Interviewer: Which surface of the target does this minibinder cover?

Designer: The target is a helix-turn-helix transcriptional regulator from Clostridia. The binder lies mainly along its C-terminal helices, on a hydrophobic strip with positively charged side chains at one end. The structures and every effect on binding come from computer prediction, not measurement.

Interviewer: Here is the target: MGDRIRETRKRLNLTQEQLAESLDISVNYISEIERSLKHPSLQVFIKLIEVLDVSADYLLRDTVSTRNLYGDKVLGRKLERLTPKQRVALEALIDTYIEYLD

And the starting binder: NSSKLSEEEAAERLVKTGLKILRLIKNGDLSDPKTLFKLINSFTDLMLVIFENGVSEDILKAAREIVIKEHPEYKDIAIKLFNSLIKILKEQNQ

Co-folded model of the target and the binder:
Amino acid sequence: MGDRIRETRKRLNLTQEQLAESLDISVNYISEIERSLKHPSLQVFIKLIEVLDVSADYLLRDTVSTRNLYGDKVLGRKLERLTPKQRVALEALIDTYIEYLD
Amino acid sequence: NSSKLSEEEAAERLVKTGLKILRLIKNGDLSDPKTLFKLINSFTDLMLVIFENGVSEDILKAAREIVIKEHPEYKDIAIKLFNSLIKILKEQNQ
């Protein structure tokens, strides 16, 4: 996951500082995520999908538990079946159970 | 796809997926990416069941009561989850 976040950020010509500002998190936290020293919180992960304009599947592809046979059941394809309004509601719903990790 | 779940099938899917979410919240390690992925995926599945099958408020209430009856240990978080889903359904249908 970290390597794909870094590759996508660089492809978009964003610095770690610019990405951290867009996500409202510390630059150190971005650095740790990209180096695979920490995993993003759920809220940060959802914002990463939106800011980097990539699918959740693309970011999770290197994780054995999320690696699958490239089927229609990939989380990113499911998220695309929701409207933007429904995705905002989904994020808000999940946030009621999960706190930020700093 | 024009194929929709029956009301009974939709209620069963809501109960099953809802219990998976409640178990992950109560007992899971949310700092683990595998657990986090399962949680996001299961919440997404709930939203898709509701909006792709035209699930009514009454079906959400029925699923809530089944979860509470069968799993009273989850009562408070089950009420919170299904009431939030009912609120989302009402807001999205306006």

How do they meet?

Designer: The binder's helix 2 lays nonpolar side chains against target residues including L75, L82, L90, L93 and I94, and forms salt bridges with the target's K78 and R81. Helix 4 runs along the target from K85 to Y97. Every swap is in the binder, and each mutant is built on and compared with the incumbent, the best design so far.

Interviewer: Rate F37Y as positive, negative or null for predicted affinity.

Designer: Null, most likely. In helix 2, the binder's F37 rests against the target's L60 and L75. Tyrosine keeps that packing and adds a hydrogen bond to the target's D57. Perhaps the new bond only repays the hydroxyl for the water it gives up. The starting design remains the incumbent.

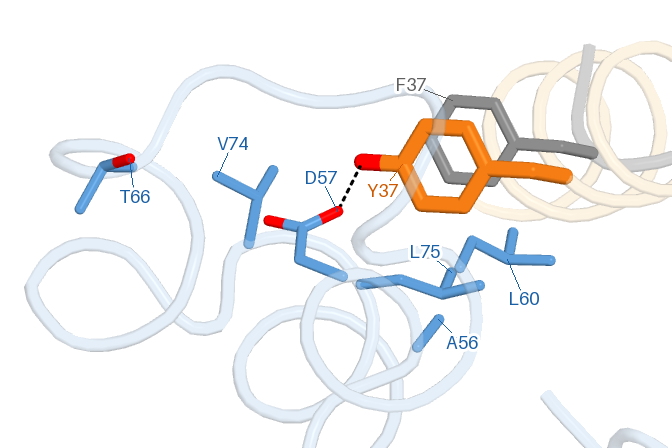
F37Y beside the target's D57, L60 and L75, with the old side chain gray, the new one orange and target residues blue. Only one of the repeated predictions is pictured each time, with dashes for its possible hydrogen bonds; the description keeps to bonds found in a majority of the models.

Interviewer: Does F43I+L48Q+L81I+E91Y leave binding intact?

Designer: No, predicted binding is severely impaired. In the incumbent, F43 sits among the target's L90, L93, I94 and Y97, and L48 lies against its K78, R81 and L82. In helix 4, L81 and E91 make backbone hydrogen bonds with the target's Y97 and K85. The mutant has no reliable placement. Polar glutamine may suit the greasy site of L48 poorly, but no single swap can be blamed.

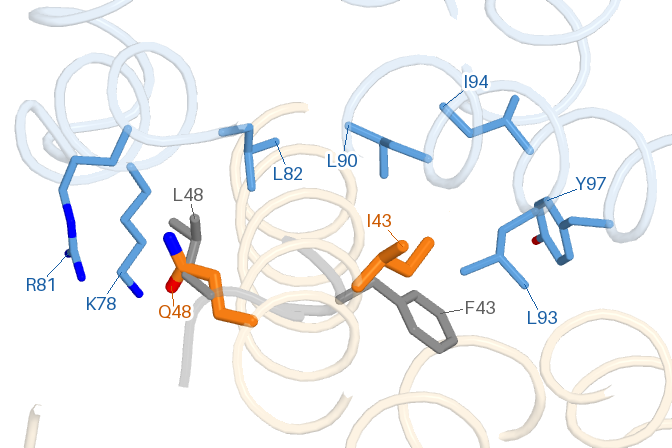
F43I and L48Q with the target's K78, R81, L82, L90, L93, I94 and Y97.

Interviewer: Suppose I say I25Y+L39F+I40Y+L48Y would impair recognition of the target. True?

Designer: True, the predicted loss is large. The binder's I25, in helix 1, touches the target's Y97. In helix 2, L39 grazes the target's I98, and I40 fits against its L42, F45 and L75. These and L48 all become bulkier aromatics. Crowding is plausible, but the mutant's position is too uncertain to show it.

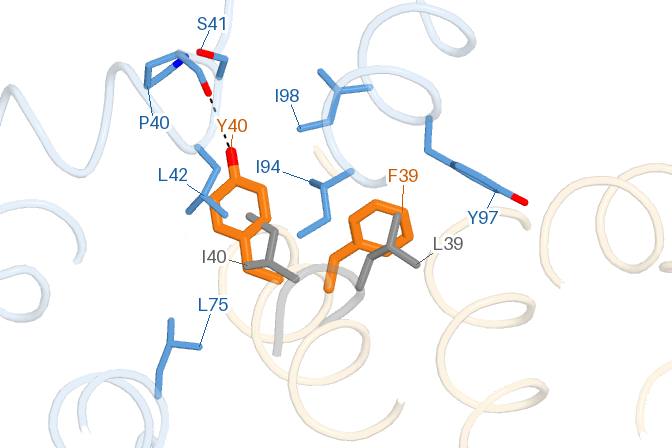
I40Y and L39F near the target's L42, L75, I94 and I98.

Interviewer: Would K34E+F37Y+N41K+L81K leave binding unaffected?

Designer: No, it is predicted to drop sharply. The binder's K34 only brushes the target's S65, and F37Y was harmless alone. N41K replaces a hydrogen-bond partner of the target's K78 with a like charge, while L81K puts a charge in place of a leucine beside the target's Y97. Either could be costly, though no trustworthy complex emerges to check.

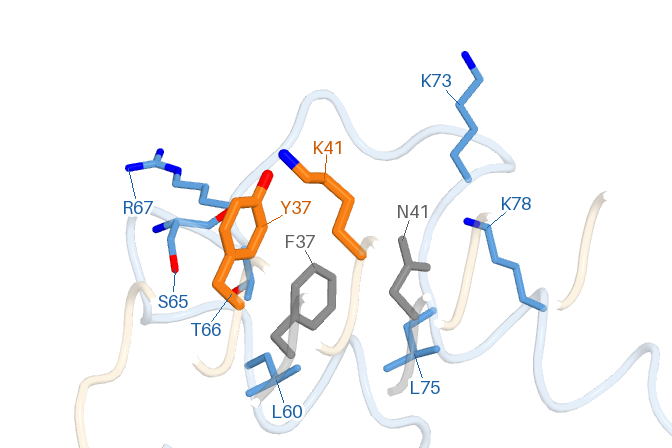
F37Y and N41K, laid onto the incumbent's pose, near the target's L60, L75 and K78.

Interviewer: Does S31K hurt or help binding?

Designer: Neither, by the prediction. S31, in the loop before the binder's helix 2, skims the target's H39 and L101. Lysine's longer chain settles against L101, but that contact at the rim seems to be worth little. The incumbent stays.

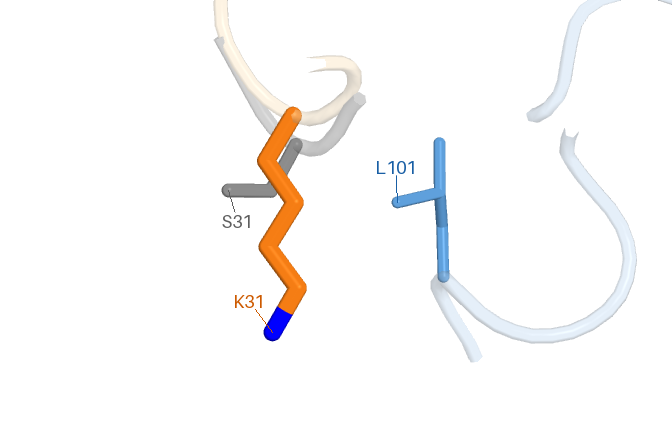
S31K next to the target's L101.

Interviewer: What happens to affinity with L36R?

Designer: Predicted affinity rises. Early in helix 2, leucine packs against the target's L42, whereas arginine lies against I98 on the target's final helix. Its long stem can cover a nonpolar side chain while its charged tip stays in water. The target's acidic C-terminal end may also welcome the charge, although no salt bridge appears here. This mutant becomes the incumbent.

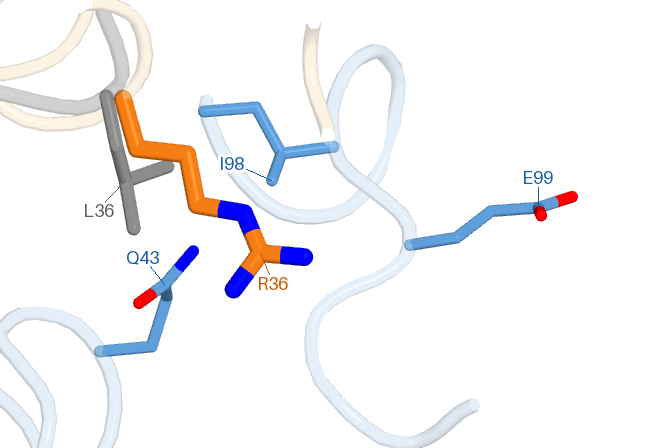
L36R with the target's Q43, I98 and E99, the old binder laid onto the new pose.

Interviewer: How would you rate F43L+D45N+K80R+L81E: positive, negative or null?

Designer: Most likely negative, and strongly so. D45N removes the charge behind the binder's salt bridge to the target's K78. F43, K80 and L81 all lean on the target's Y97, so that neighborhood changes too, with an acid replacing a leucine. The mutant cannot be placed with confidence, and the causes stay entangled.

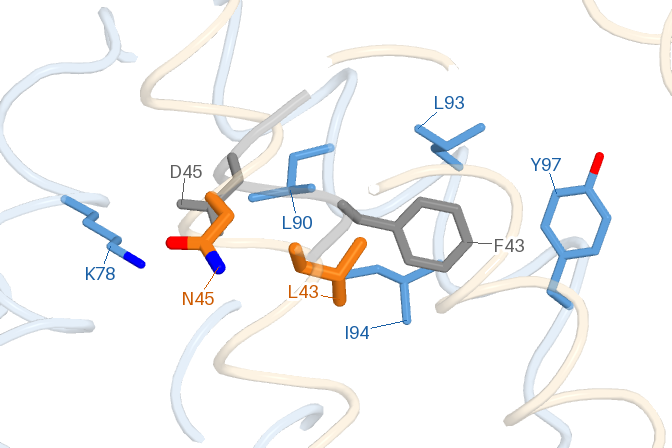
F43L and D45N, laid onto the incumbent's pose, with the target's K78, L93, I94 and Y97.

Interviewer: Is binding intact after Q92F?

Designer: Yes, essentially untouched in the prediction. Near the end of helix 4, glutamine hydrogen-bonds to the backbone of the target's K85 and packs against K85 and Q86. Phenylalanine gives up the bond, keeps the packing and reaches the target's A89, while the binder's M47 loses touch with Q86. It looks like an even trade, and the incumbent stands.

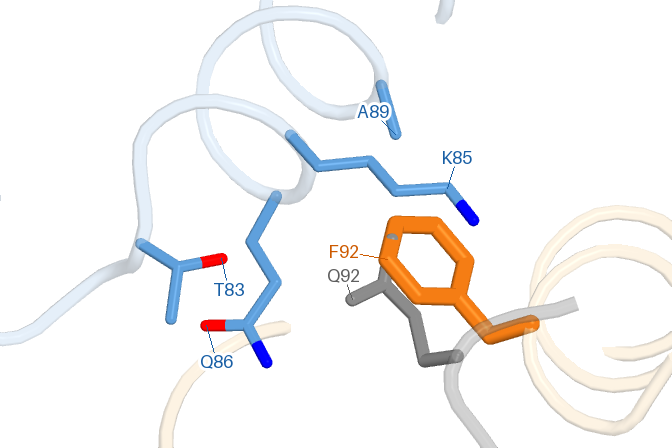
Q92F beside the target's K85, Q86 and A89.

Interviewer: True or false: F43I would impair recognition.

Designer: False, predicted recognition stays steady. Phenylalanine covers the target's L93, I94 and Y97; isoleucine covers L90 and L93. The binder's I40 picks up the target's I98, while M47 loses the target's L82 and L81 loses its backbone bond to Y97. So this hydrophobic site apparently does not need a ring. The swap is not kept.

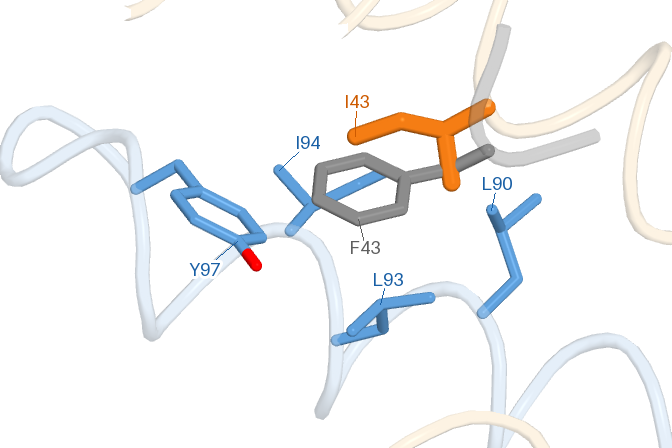
F43I among the target's L90, L93, I94 and Y97.

Interviewer: Is it true that F37Y+F43L+K80Q+Q92F would leave binding unaffected?

Designer: No, it is predicted to rise. The binder's Y37 holds the target's L75 but lets go of Y70 and G71. L43 keeps the target's L93 and I94 without Y97, Q80 eases away from its T96 and Y97, and F92 adds its A89. The binder's I40 gains the target's I98, and L81 loses its backbone bond.

These contacts don't readily explain the gain. F37Y and Q92F were each neutral alone on earlier designs, and the other two are never isolated, so credit goes to the set. All four enter the new incumbent.

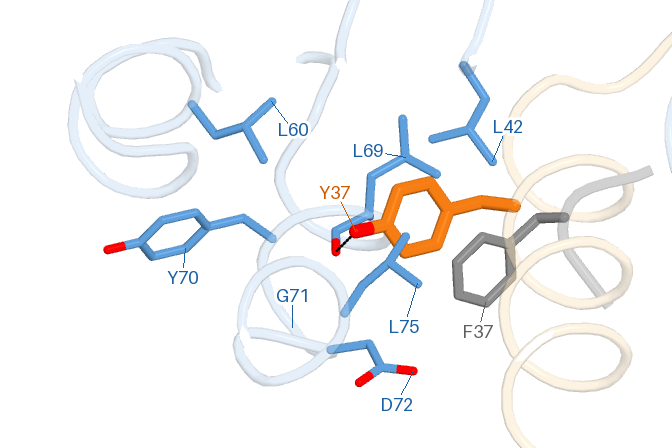
F37Y near the target's Y70, G71 and L75.

Interviewer: Say whether S84H hurts or helps.

Designer: Neither is expected. In helix 4, serine is just within reach of the target's L93. Histidine packs against it, as does the binder's L85 now. Extra contact with a leucine that is already covered may add little, and the incumbent keeps serine.

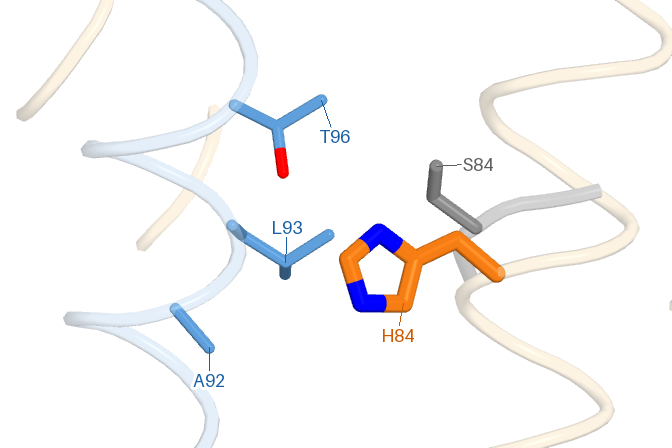
S84H with the target's A92, L93 and T96.

Interviewer: What does P33K do to affinity?

Designer: Predicted affinity holds steady. At the start of the binder's helix 2, neither proline nor lysine makes lasting contact with the target, which probably explains the indifference. Proline stays.

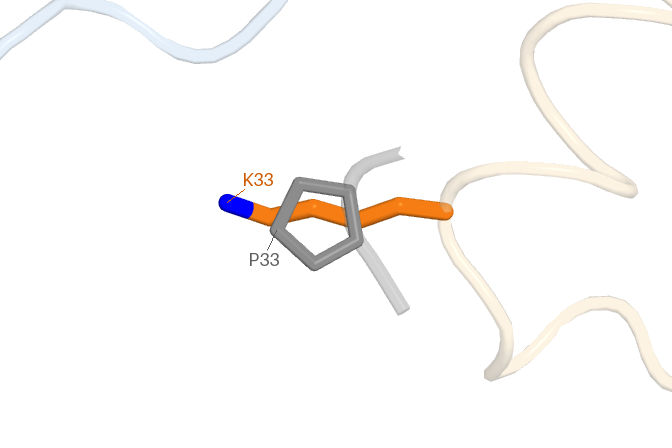
P33K, with no target residue close enough to be drawn.

Interviewer: Is R36F positive, negative or null?

Designer: Negative, most likely. Arginine now lies against the target's I98 and L101. Phenylalanine keeps I98 but trades L101 for the target's H39. The binder's Y37 and I40 gain the target's L60 and L75, while I40 and T44 lose its I98 and L90. I infer that a rigid, uncharged ring seats helix 2 less well.

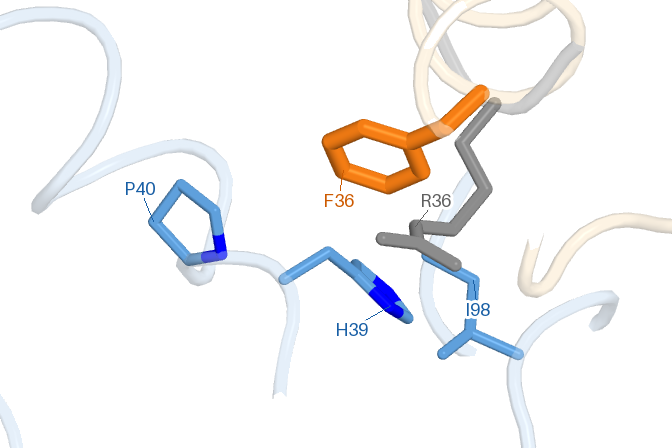
R36F with the target's H39, P40 and I98, the old binder laid onto the new pose.

Interviewer: Does binding stay intact with Y37M+T44V+Q80Y+E91Y?

Designer: No, it suffers badly in the prediction. The binder's M37 scarcely reaches the target's L75, which tyrosine packed against, and I40 loses the target's L42. Yet V44 keeps threonine's contacts with the target's L75, K78 and L90 and adds L79. Y80 packs on the target's T96, Y97 and Y100, and Y91 leaves its K85 for I46. The contacts don't account for so large a fall, and added packing is evidently no guarantee.

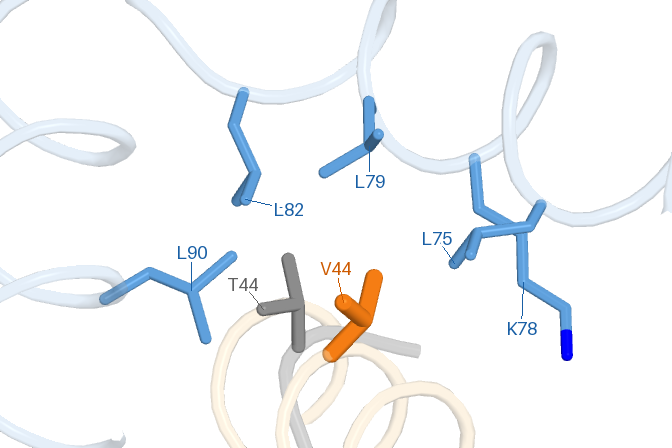
T44V among the target's L75, K78, L79, L82 and L90.

Interviewer: I claim I40A+N41G+I88V+F92S would impair recognition. True?

Designer: True, predicted recognition weakens. Every side chain shrinks. Position 40 keeps the target's I94 but loses L42 and I98, and glycine at 41 cannot hydrogen-bond to its K78. In helix 4, V88 no longer reaches the target's L93, and S92 only brushes its K85. Thinner packing and the lost bond are likely causes, in unknown shares.

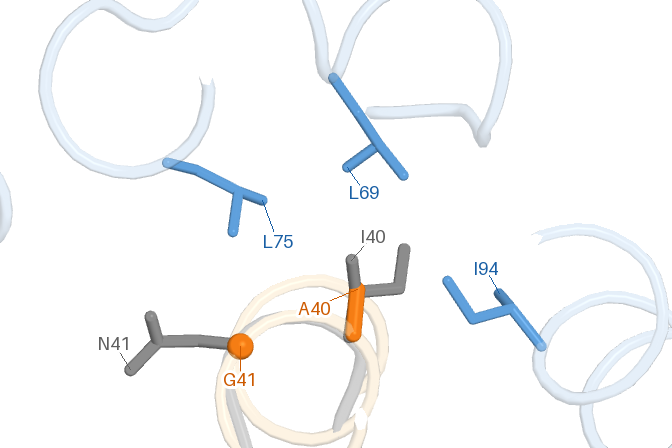
I40A and N41G with the target's L69, L75 and I94, the old binder laid onto the new pose.

Interviewer: Would binding be unaffected by E52D?

Designer: No, it is expected to drop. Both acids, at the far end of helix 2, form a salt bridge with the target's R81, and the binder's I40 even gains the target's L75, so the contacts offer no clear reason. Aspartate is shorter and less suited to helices, which may strain the pairing.

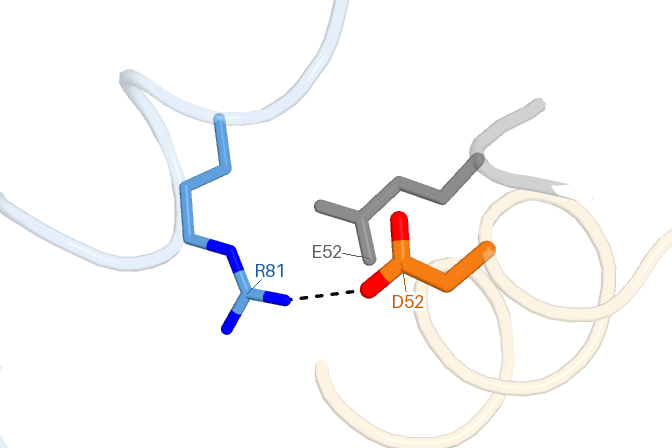
E52D beside the target's R81.

Interviewer: Does R36W help or hurt?

Designer: It hurts predicted binding. Tryptophan abandons arginine's partners, the target's I98 and L101, for its H39, P40 and F45. As with phenylalanine, the binder's Y37 and I40 gain the target's L60 and L75. Both rings turn toward H39 and lose L101, suggesting that arginine's flexible reach or its charge matters more than bulk.

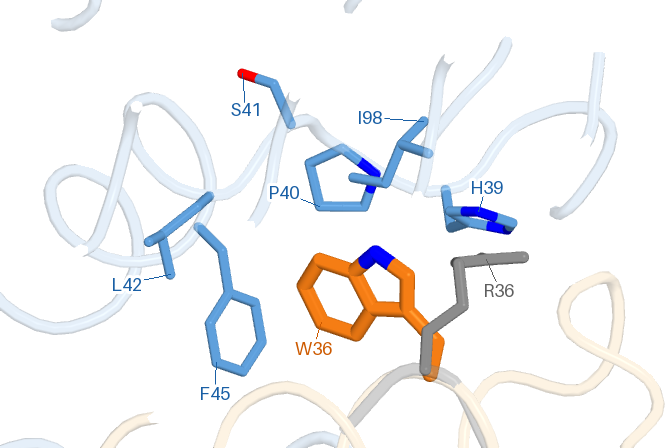
R36W near the target's H39, P40, F45 and I98, the old binder laid onto the new pose.

Interviewer: What happens to affinity when L30K is introduced?

Designer: Computed affinity rises. In the loop before helix 2, leucine hardly touches the target's Y97. Lysine hydrogen-bonds to the backbone of the target's Y100 and packs along L101. Nearby, the binder's I25 moves from Y97 to Y100, T35 meets L101, and R36 forms a salt bridge with the target's D102. A positive charge plausibly suits the exposed carbonyls where that helix ends. This mutant takes over as incumbent.

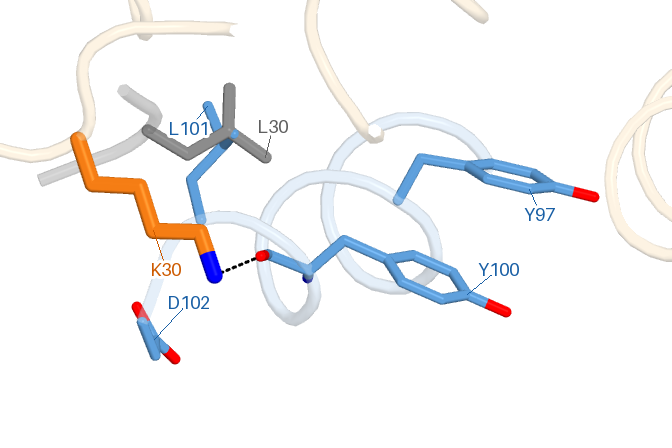
L30K with the target's Y97, Y100, L101 and D102.

Interviewer: Which design comes out best overall?

Designer: That one, carrying L30K+L36R+F37Y+F43L+K80Q+Q92F. It is predicted to bind far better than the start, with a confidently modelled interface.

Its sequence is: NSSKLSEEEAAERLVKTGLKILRLIKNGDKSDPKTRYKLINSLTDLMLVIFENGVSEDILKAAREIVIKEHPEYKDIAIQLFNSLIKILKEFNQ

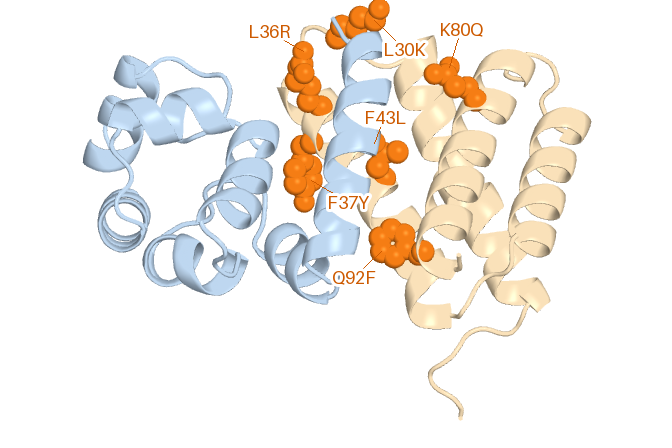
The final complex, with the target pale blue, the binder pale orange and side chains that differ from the start as orange spheres.

Interviewer: What does this target want from a binder?

Designer: The predictions favor a nonpolar core on the binder's helix 2, with I40, L43, M47 and L48, alongside T44, covering the target's strip from L75 to I98. Position 43 tolerates phenylalanine, isoleucine or leucine, and 37 either phenylalanine or tyrosine. On helix 4, Q80, L81 and S84 surround the target's Y97, while I88 and F92 cover its L93 and A89.

At the edges, they favor complementary charge. The binder's N41 and D45 meet the target's K78, and glutamate at 52 meets its R81. Long, positive side chains at binder positions 30 and 36 hold the target's Y100 to D102. Swaps at binder positions 31, 33 and 84 bring no predicted gain.

They argue against aromatics at 36 and aspartate at 52. More tentatively, because these swaps came only in groups, avoid replacing the binder's L48 or L81, enlarging or shrinking I40, or removing its partners for the target's K78.